Researcher: The target is a LysM domain-containing protein from Armillaria.

Target sequence: MTKDSRVLTREGSTEYEEDTSGKHVRNSNCARKHTVVAGDNCNDISAAFNVSTFQLAHVNPAIDALCNNLQIGQVLCLGITGQDCNQTEIVMSGDSCSGIALANDIGLATLLVNNRNVNSACSNLLLDTVLCVAANIIPYT

Starting minibinder sequence: QYPKASKEDYAEIPEPLVKAFAPLYIKLKAQGKSEEETKKIIRKEFTGFPDEIFDEYFKAIVKEAKKELKRMGLQ

This is the structural model for those sequences.
Amino acid sequence: MTKDSRVLTREGSTEYEEDTSGKHVRNSNCARKHTVVAGDNCNDISAAFNVSTFQLAHVNPAIDALCNNLQIGQVLCLGITGQDCNQTEIVMSGDSCSGIALANDIGLATLLVNNRNVNSACSNLLLDTVLCVAANIIPYT
Amino acid sequence: QYPKASKEDYAEIPEPLVKAFAPLYIKLKAQGKSEEETKKIIRKEFTGFPDEIFDEYFKAIVKEAKKELKRMGLQ
Repeated sequence: MTKDSRVLTREGSTEYEEDTSGKHVRNSNCARKHTVVAGDNCNDISAAFNVSTFQLAHVNPAIDALCNNLQIGQVLCLGITGQDCNQTEIVMSGDSCSGIALANDIGLATLLVNNRNVNSACSNLLLDTVLCVAANIIPYT
Repeated sequence: QYPKASKEDYAEIPEPLVKAFAPLYIKLKAQGKSEEETKKIIRKEFTGFPDEIFDEYFKAIVKEAKKELKRMGLQ
């Protein structure tokens, strides 16, 4: 039994159920949004709004692998409620996955599971990538 | 330059993660660590995982490590 009547089964706020292509969009559970402006690119959005490179692509599957199809006025979801990492670090020259994990007092497996764009050898960790450094597992679906 | 993300960069996490830690399991067992000691050491790399979920990962890591040892012995 809940003591707070504000805690209820949510309905009705599923409000962006279709895009112009007729495809269901997950924006109904979006905790944070950004409207694309001239000059935006994925790394800059990730750095500016504390959304990992992986999370931005994951919650916006319409963004292509090179981030070349952003359109001015496009609304991006930055994080889904319950699946939103808000602790991020921008990769700098000389960083390693083990070093970043150590610096943030998290396990390497934890870092890798939250940043699925990074391979297990950490050989594709590029400058300006934004990593989730949360100590909890983000249940990305 | 903007880092290029590829489909391989979004590979399913359970398998790549299991494969990433199988060498550590092999190394620790080669050093003479018990299964329980090895599990404790590897557990430290799984910050924030529920115990039940980590246990599933550890079983998979052991299975992958055994496959890898078999593959190495066949070469």

Modeller: The structures and binding outcomes here are all predictions, with no measured affinities behind them.

Researcher: The first mutant of the binder is Ile13Val + Lys44Gln. What happens?

Modeller: Ile13, in the first helix, has no steady contact with the target, and Lys44, in the second, only grazes target Gly107. The pair is predicted to diminish binding sharply, leaving no reliable bound arrangement. Such faint contacts don't explain the loss, and neither swap can be singled out. The starting design remains the template.

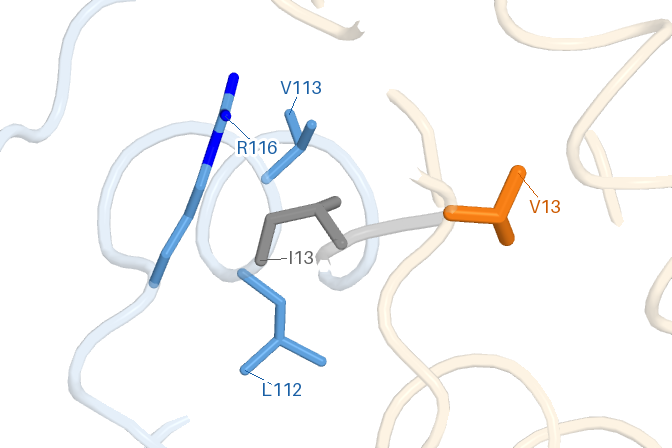
Close-up of Ile13Val near target Leu112, Val113 and Arg116, with the old side chain gray, the new one orange and target residues blue. These views use one predicted model apiece and draw its polar contacts as dashes; some don't hold up in repeat predictions, and the text doesn't count them.

Researcher: What about Gly48Asn?

Modeller: Gly48 sits in the loop after the binder's second helix, brushing target Ala135 and Ile137. This mutant is expected to be a much weaker binder, with no convincing placement on the target. Glycine allows unusually tight turns and takes little room, so in this template the loop may struggle to fit a side chain.

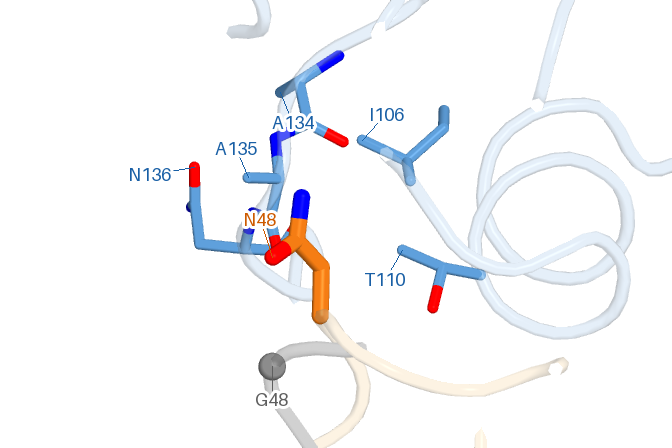
Close-up of Gly48Asn with target Ile106, Thr110, Ala134, Ala135 and Asn136.

Researcher: And Phe21Pro?

Modeller: Phe21, in the first helix, rests against target Leu108 and Ala109. Proline is predicted to diminish binding severely, and no dependable complex emerges. The swap removes a broad hydrophobic ring along with a backbone NH that helices use for hydrogen bonding, so both packing and helix shape probably suffer.

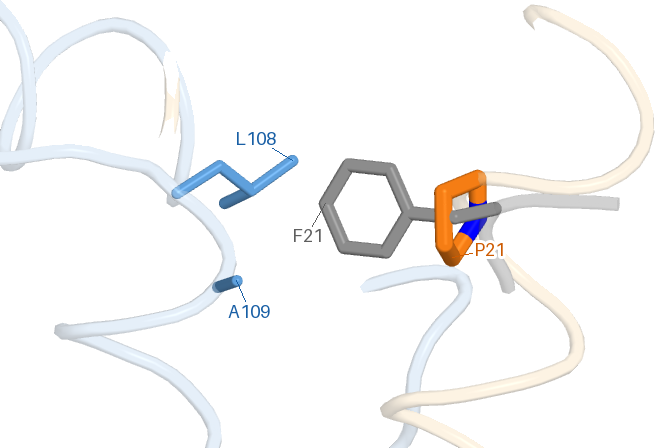
Close-up of Phe21Pro with target Leu108 and Ala109.

Researcher: What does Pro14Ala do?

Modeller: Pro14 is also in the first helix and makes no lasting target contact. The swap is predicted to boost binding greatly, so this mutant becomes the template. Ala14 doesn't touch the target either, but the binder shifts: its Thr47 trades packing on target Thr110 for a hydrogen bond, and its Phe49 reaches target Ala109. The effect looks indirect, perhaps because alanine lets the helix settle into a better-fitting shape.

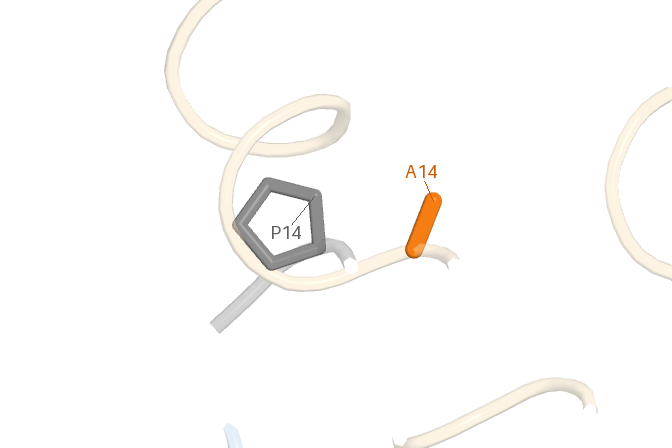
Close-up of Pro14Ala, with no target residue near enough to draw.

Researcher: How does Asp9Ile compare with that template?

Modeller: Asp9, early in the first helix, skims target Pro139 and Tyr140. The mutant is expected to be a stronger binder and is carried forward. Ile9 packs against Pro139, as does binder Ala5, while binder Thr47 reverts from that hydrogen bond to packing on target Thr110. A nonpolar side chain likely suits the proline ring better than a charged carboxylate that prefers water.

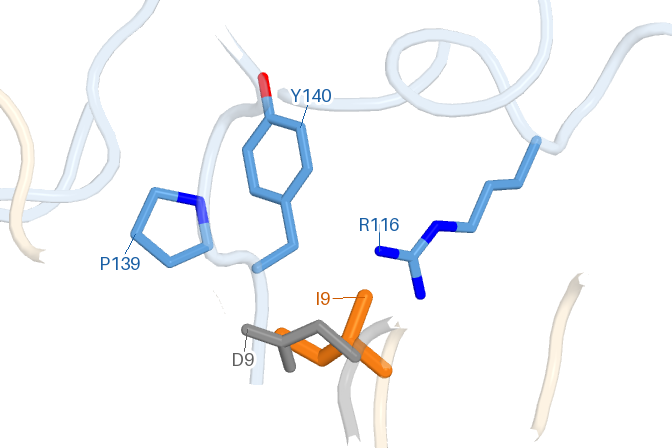
Close-up of Asp9Ile with target Arg116, Pro139 and Tyr140.

Researcher: What about Ile13Phe + Gly48Asn?

Modeller: In the current template, Ile13 lies against target Val113, and Gly48 lightly touches target Ala135, Asn136 and Ile137. Together the swaps are predicted to boost binding, and both enter the template. Phe13 spans target Val113 and Arg116, while Asn48 packs on Ala135 and hydrogen-bonds to its backbone. Binder Glu12 gains a salt bridge with Arg116 and binder Tyr2 reaches Pro139, though binder Thr47 leaves target Ile106.

The larger ring and the new hydrogen bond could both help, but the credit can't be divided. Gly48Asn alone was unfavorable in the starting design, so its effect probably depends on the surrounding sequence.

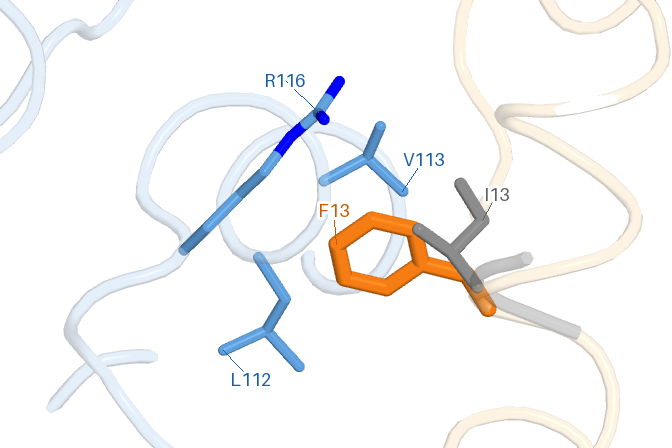
Close-up of Ile13Phe with target Leu112, Val113 and Arg116.

Researcher: What comes of Lys44Arg?

Modeller: Lys44 still only grazes target Gly107. Predicted binding is essentially unchanged, and the template keeps lysine. Arginine makes the same glancing contact, as might be expected when one long, positive side chain replaces another at the edge of an interface.

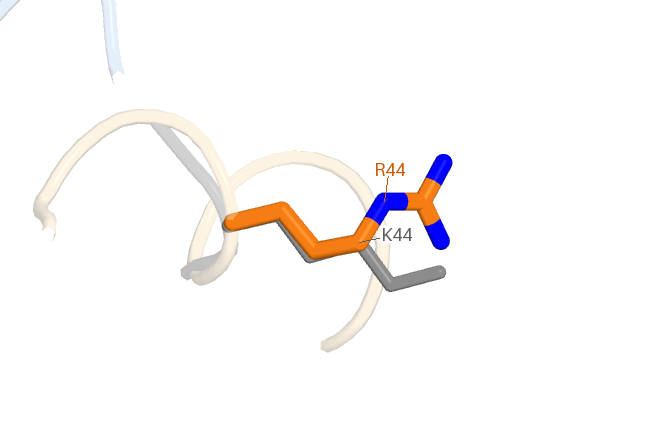
Close-up of Lys44Arg, with no target residue close enough to show.

Researcher: And Ala20Lys?

Modeller: Ala20, in the first helix, just reaches target Ser120. With lysine, the design is expected to be a far weaker binder, and it finds no trustworthy position on the target. Alanine's contact is marginal, so the likelier problem is fitting a long, charged side chain into a space that suits a methyl group.

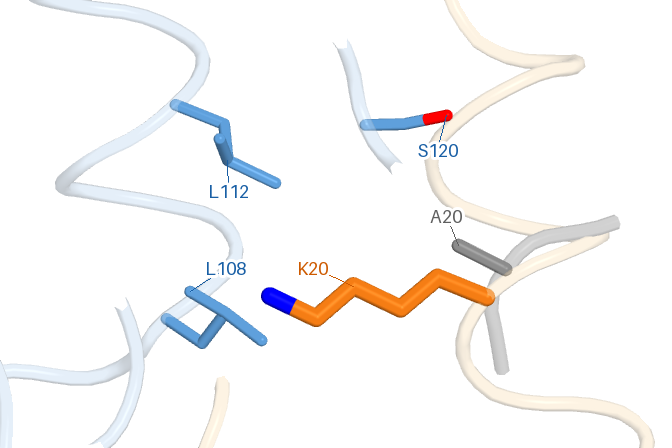
Close-up of Ala20Lys with target Leu108, Leu112 and Ser120.

Researcher: How does Glu15Pro fare?

Modeller: Glu15 belongs to the first helix and has no steady target partner. The mutant is expected to bind about as well as the template and isn't adopted. Pro15 also stays clear of the target. Proline often disrupts helices, but the backbone here can apparently accommodate it.

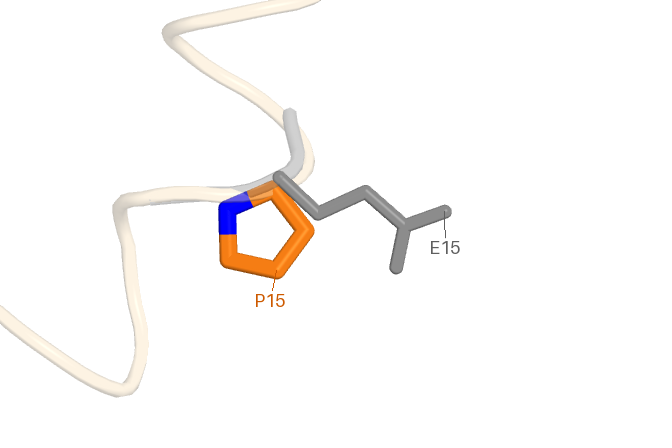
Close-up of Glu15Pro, with no target residue within drawing range.

Researcher: What about Phe46Leu + Phe49Tyr?

Modeller: Both are in the binder's loop, where Phe46 contacts target Ala109 and Phe49 covers target Ala109, Val113 and Ile137. The combination is predicted to diminish binding heavily, and no credible complex forms. Leucine offers less surface, and tyrosine brings a hydroxyl to a nonpolar patch. Either could be responsible.

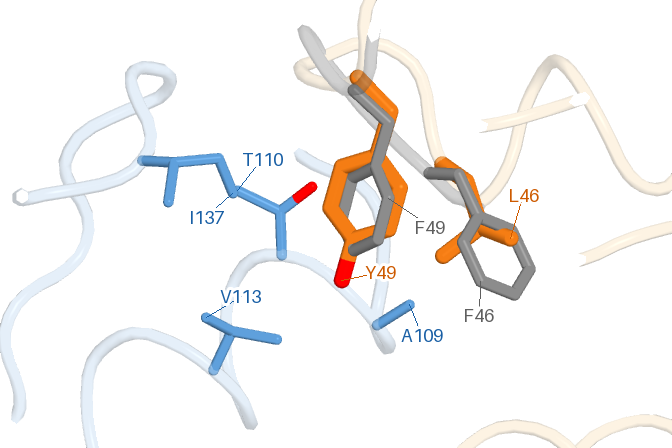
Close-up of Phe46Leu + Phe49Tyr with target Ala109, Thr110, Val113 and Ile137.

Researcher: And Phe49His by itself?

Modeller: That replaces the same ring over target Ala109, Val113 and Ile137. A much weaker binder is expected, again without a well-defined bound position. Histidine is aromatic but smaller and more polar, which suggests this patch needs a hydrophobic ring. That would also fit the mutant containing Tyr49.

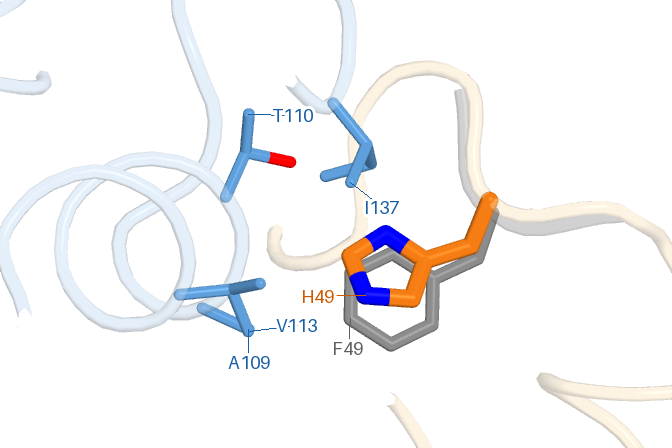
Close-up of Phe49His with target Ala109, Thr110, Val113 and Ile137.

Researcher: What does Asn48Asp change?

Modeller: Asn48 leans on target Ala135 and hydrogen-bonds to its backbone. The swap is predicted to leave binding roughly level, so asparagine stays. Asp48 instead packs on target Asn136 and bonds to the backbone of target Ile137, while binder Glu12 loses its salt bridge to target Arg116. Either short polar side chain seems able to find a backbone partner here, and the salt bridge appears dispensable.

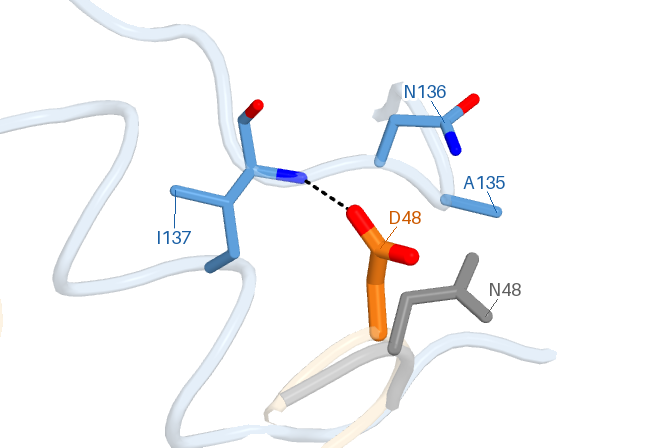
Close-up of Asn48Asp with target Ala135, Asn136 and Ile137.

Researcher: How about Phe13Pro + Asn48Gly?

Modeller: Phe13 packs against target Val113 and Arg116, and Asn48 holds target Ala135. This pair is predicted to diminish binding substantially. Pro13 has no steady contact, and Gly48 merely brushes target Ala135 and Ile137. The binder shifts, with its Glu45 and Thr47 gaining contacts to target Thr110 and Ile106, respectively, but its Tyr2 leaving target Asp84 and Asn136. The lost ring, the lost hydrogen bond and a proline in the helix could all contribute.

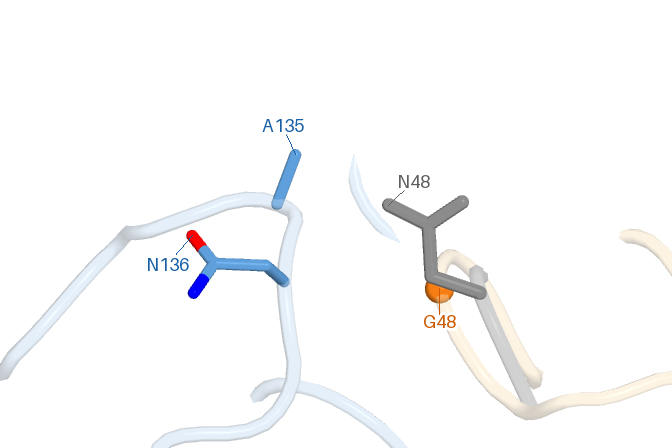
Close-up of Asn48Gly with target Ala135 and Asn136.

Researcher: What happens with Lys44His?

Modeller: Lys44 has only its faint contact with target Gly107. No real change in binding is predicted, and the template stands. Histidine grazes the same residue. With arginine also tolerated, neither lysine's exact shape nor a full positive charge seems necessary.

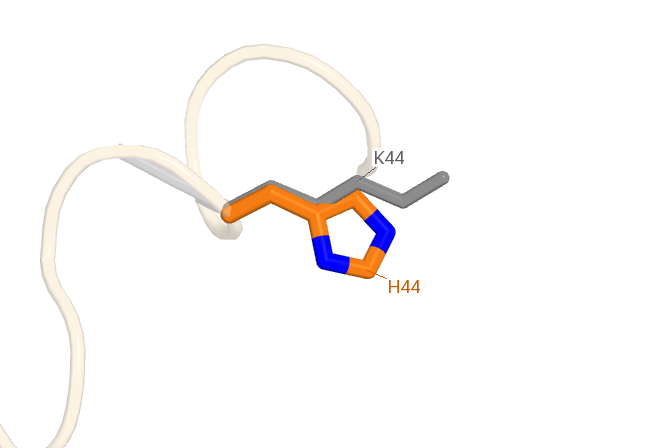
Close-up of Lys44His, with no target residue near enough to include.

Researcher: And Pro16Thr?

Modeller: Pro16, in the first helix, is in slight contact with target Ser120. The mutant is expected to be a weaker binder, so proline stays. Thr16 and binder Ala20 both pack on Ser120, and binder Asn48 and Phe49 gain contacts with target Asn136 and Thr110, respectively. However, binder Tyr2 loses target Pro139, and binder Thr47 loses target Ala135. The contacts give no clear explanation, though proline's rigidity may help position the helix.

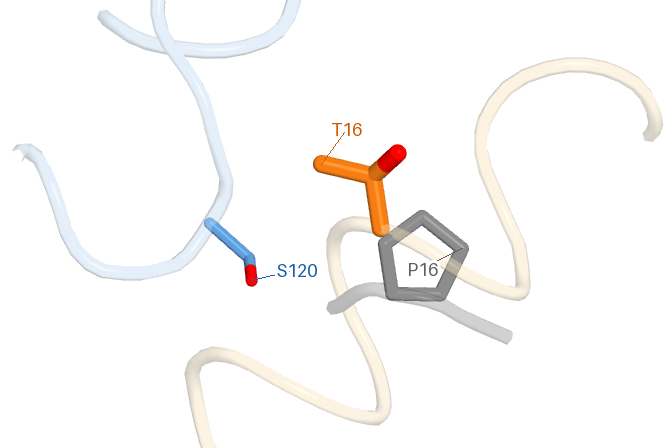
Close-up of Pro16Thr with target Ser120.

Researcher: What about Tyr2Arg + Tyr10Arg?

Modeller: Tyr2, in the binder's N-terminal loop, hydrogen-bonds to the backbone of target Asp84 and packs on that residue, Asn136, Ile138 and Pro139. Tyr10, in the first helix, rests on target Ile137. The swaps are predicted to diminish binding by a wide margin. Neither arginine keeps a steady contact, and the binder moves: its Pro3 leaves target Gly82, its Ala5 leaves Ile137, and its Ile9 slides from Pro139 to Ile137. Flexible, charged side chains probably can't replace rings on this largely nonpolar surface, though the two effects can't be separated.

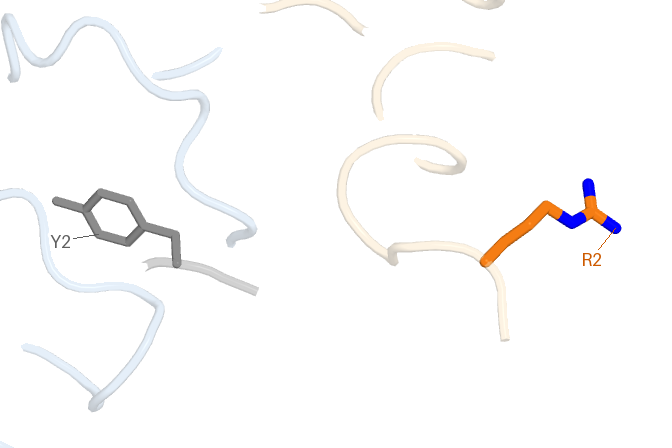
Close-up of Tyr2Arg, with no target residue close enough to draw.

Researcher: How does Glu45Thr do?

Modeller: Glu45, at the end of the second helix, makes backbone-to-backbone hydrogen bonds with target Leu108 and Ala109, and its side chain also bonds to the Leu108 backbone. Threonine is expected to make a far weaker binder. The backbone pairing survives, but the side-chain bond disappears. Glutamate likely caps the start of the target helix, where exposed NH groups welcome a negative charge, and threonine is shorter and neutral.

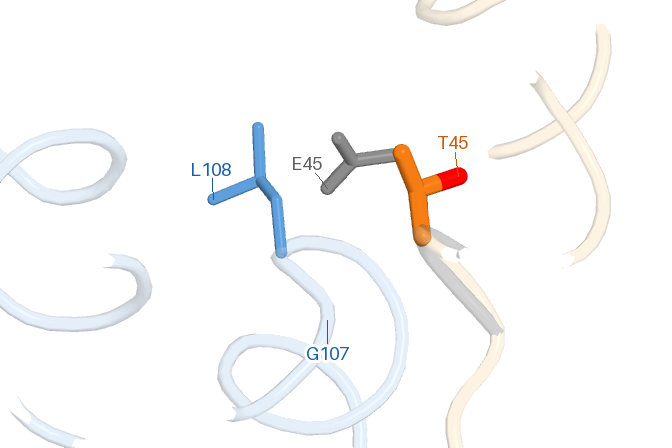
Close-up of Glu45Thr with target Gly107 and Leu108.

Researcher: And Lys4Leu + Asn48Gln?

Modeller: Lys4, in the N-terminal loop, skims target Pro139, while Asn48 has its hydrogen bond to the backbone of target Ala135. The pair is predicted to diminish binding greatly. Leu4 still only skims Pro139. Gln48 packs on target Ala135 and Asn136 without the hydrogen bond, and binder Phe49 loses target Val113. Glutamine's extra length may displace the loop, but a contribution from Leu4 can't be excluded.

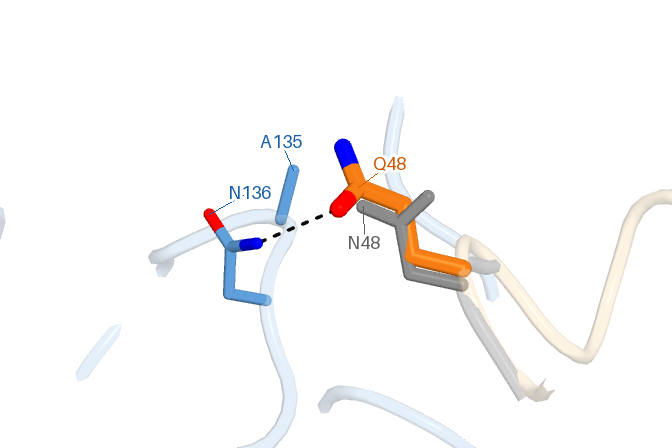
Close-up of Asn48Gln with target Ala135 and Asn136.

Researcher: Which design comes out best overall?

Modeller: The template carrying Asp9Ile + Ile13Phe + Pro14Ala + Gly48Asn. It is expected to be a much stronger binder than the starting design, and its interface is predicted with confidence.

Final sequence: QYPKASKEIYAEFAEPLVKAFAPLYIKLKAQGKSEEETKKIIRKEFTNFPDEIFDEYFKAIVKEAKKELKRMGLQ

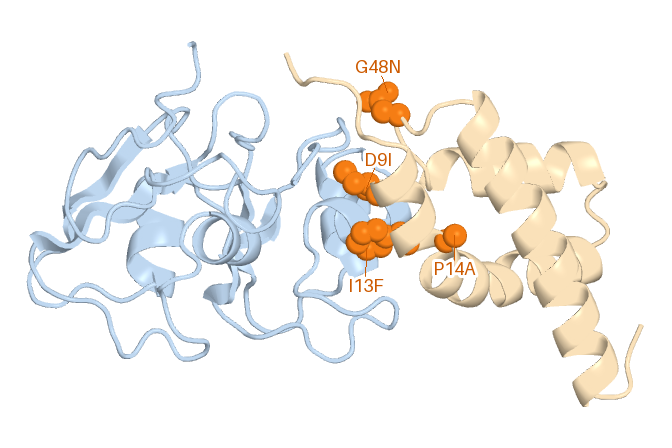
The whole final complex, with the target pale blue, the binder pale orange and side chains that differ from the start as orange spheres.

Researcher: So what does this target want from a binder?

Modeller: The predictions favor hydrophobic cover for the target helix running from Leu108 to Val113. Binder Leu17, Phe21, Phe46 and Phe49 supply it, with Phe13 extending toward target Arg116. They also favor glutamate at binder position 45 to cap that helix, beside Thr47, which hydrogen-bonds to target Gly107 and Thr110.

Along the target's Ala135 to Pro139 stretch, the favored binder has tyrosines at 2 and 10, nonpolar isoleucine at 9 and, in the final sequence context, asparagine or aspartate at 48 to reach the target backbone. Within the binder's first helix, the predictions prefer alanine at 14 and proline at 16, while position 15 tolerates proline and position 44 accepts lysine, arginine or histidine.

They argue against a more polar ring at binder position 49, proline at 21, a long charged side chain at 20, threonine at 45 and replacing both tyrosines with arginine.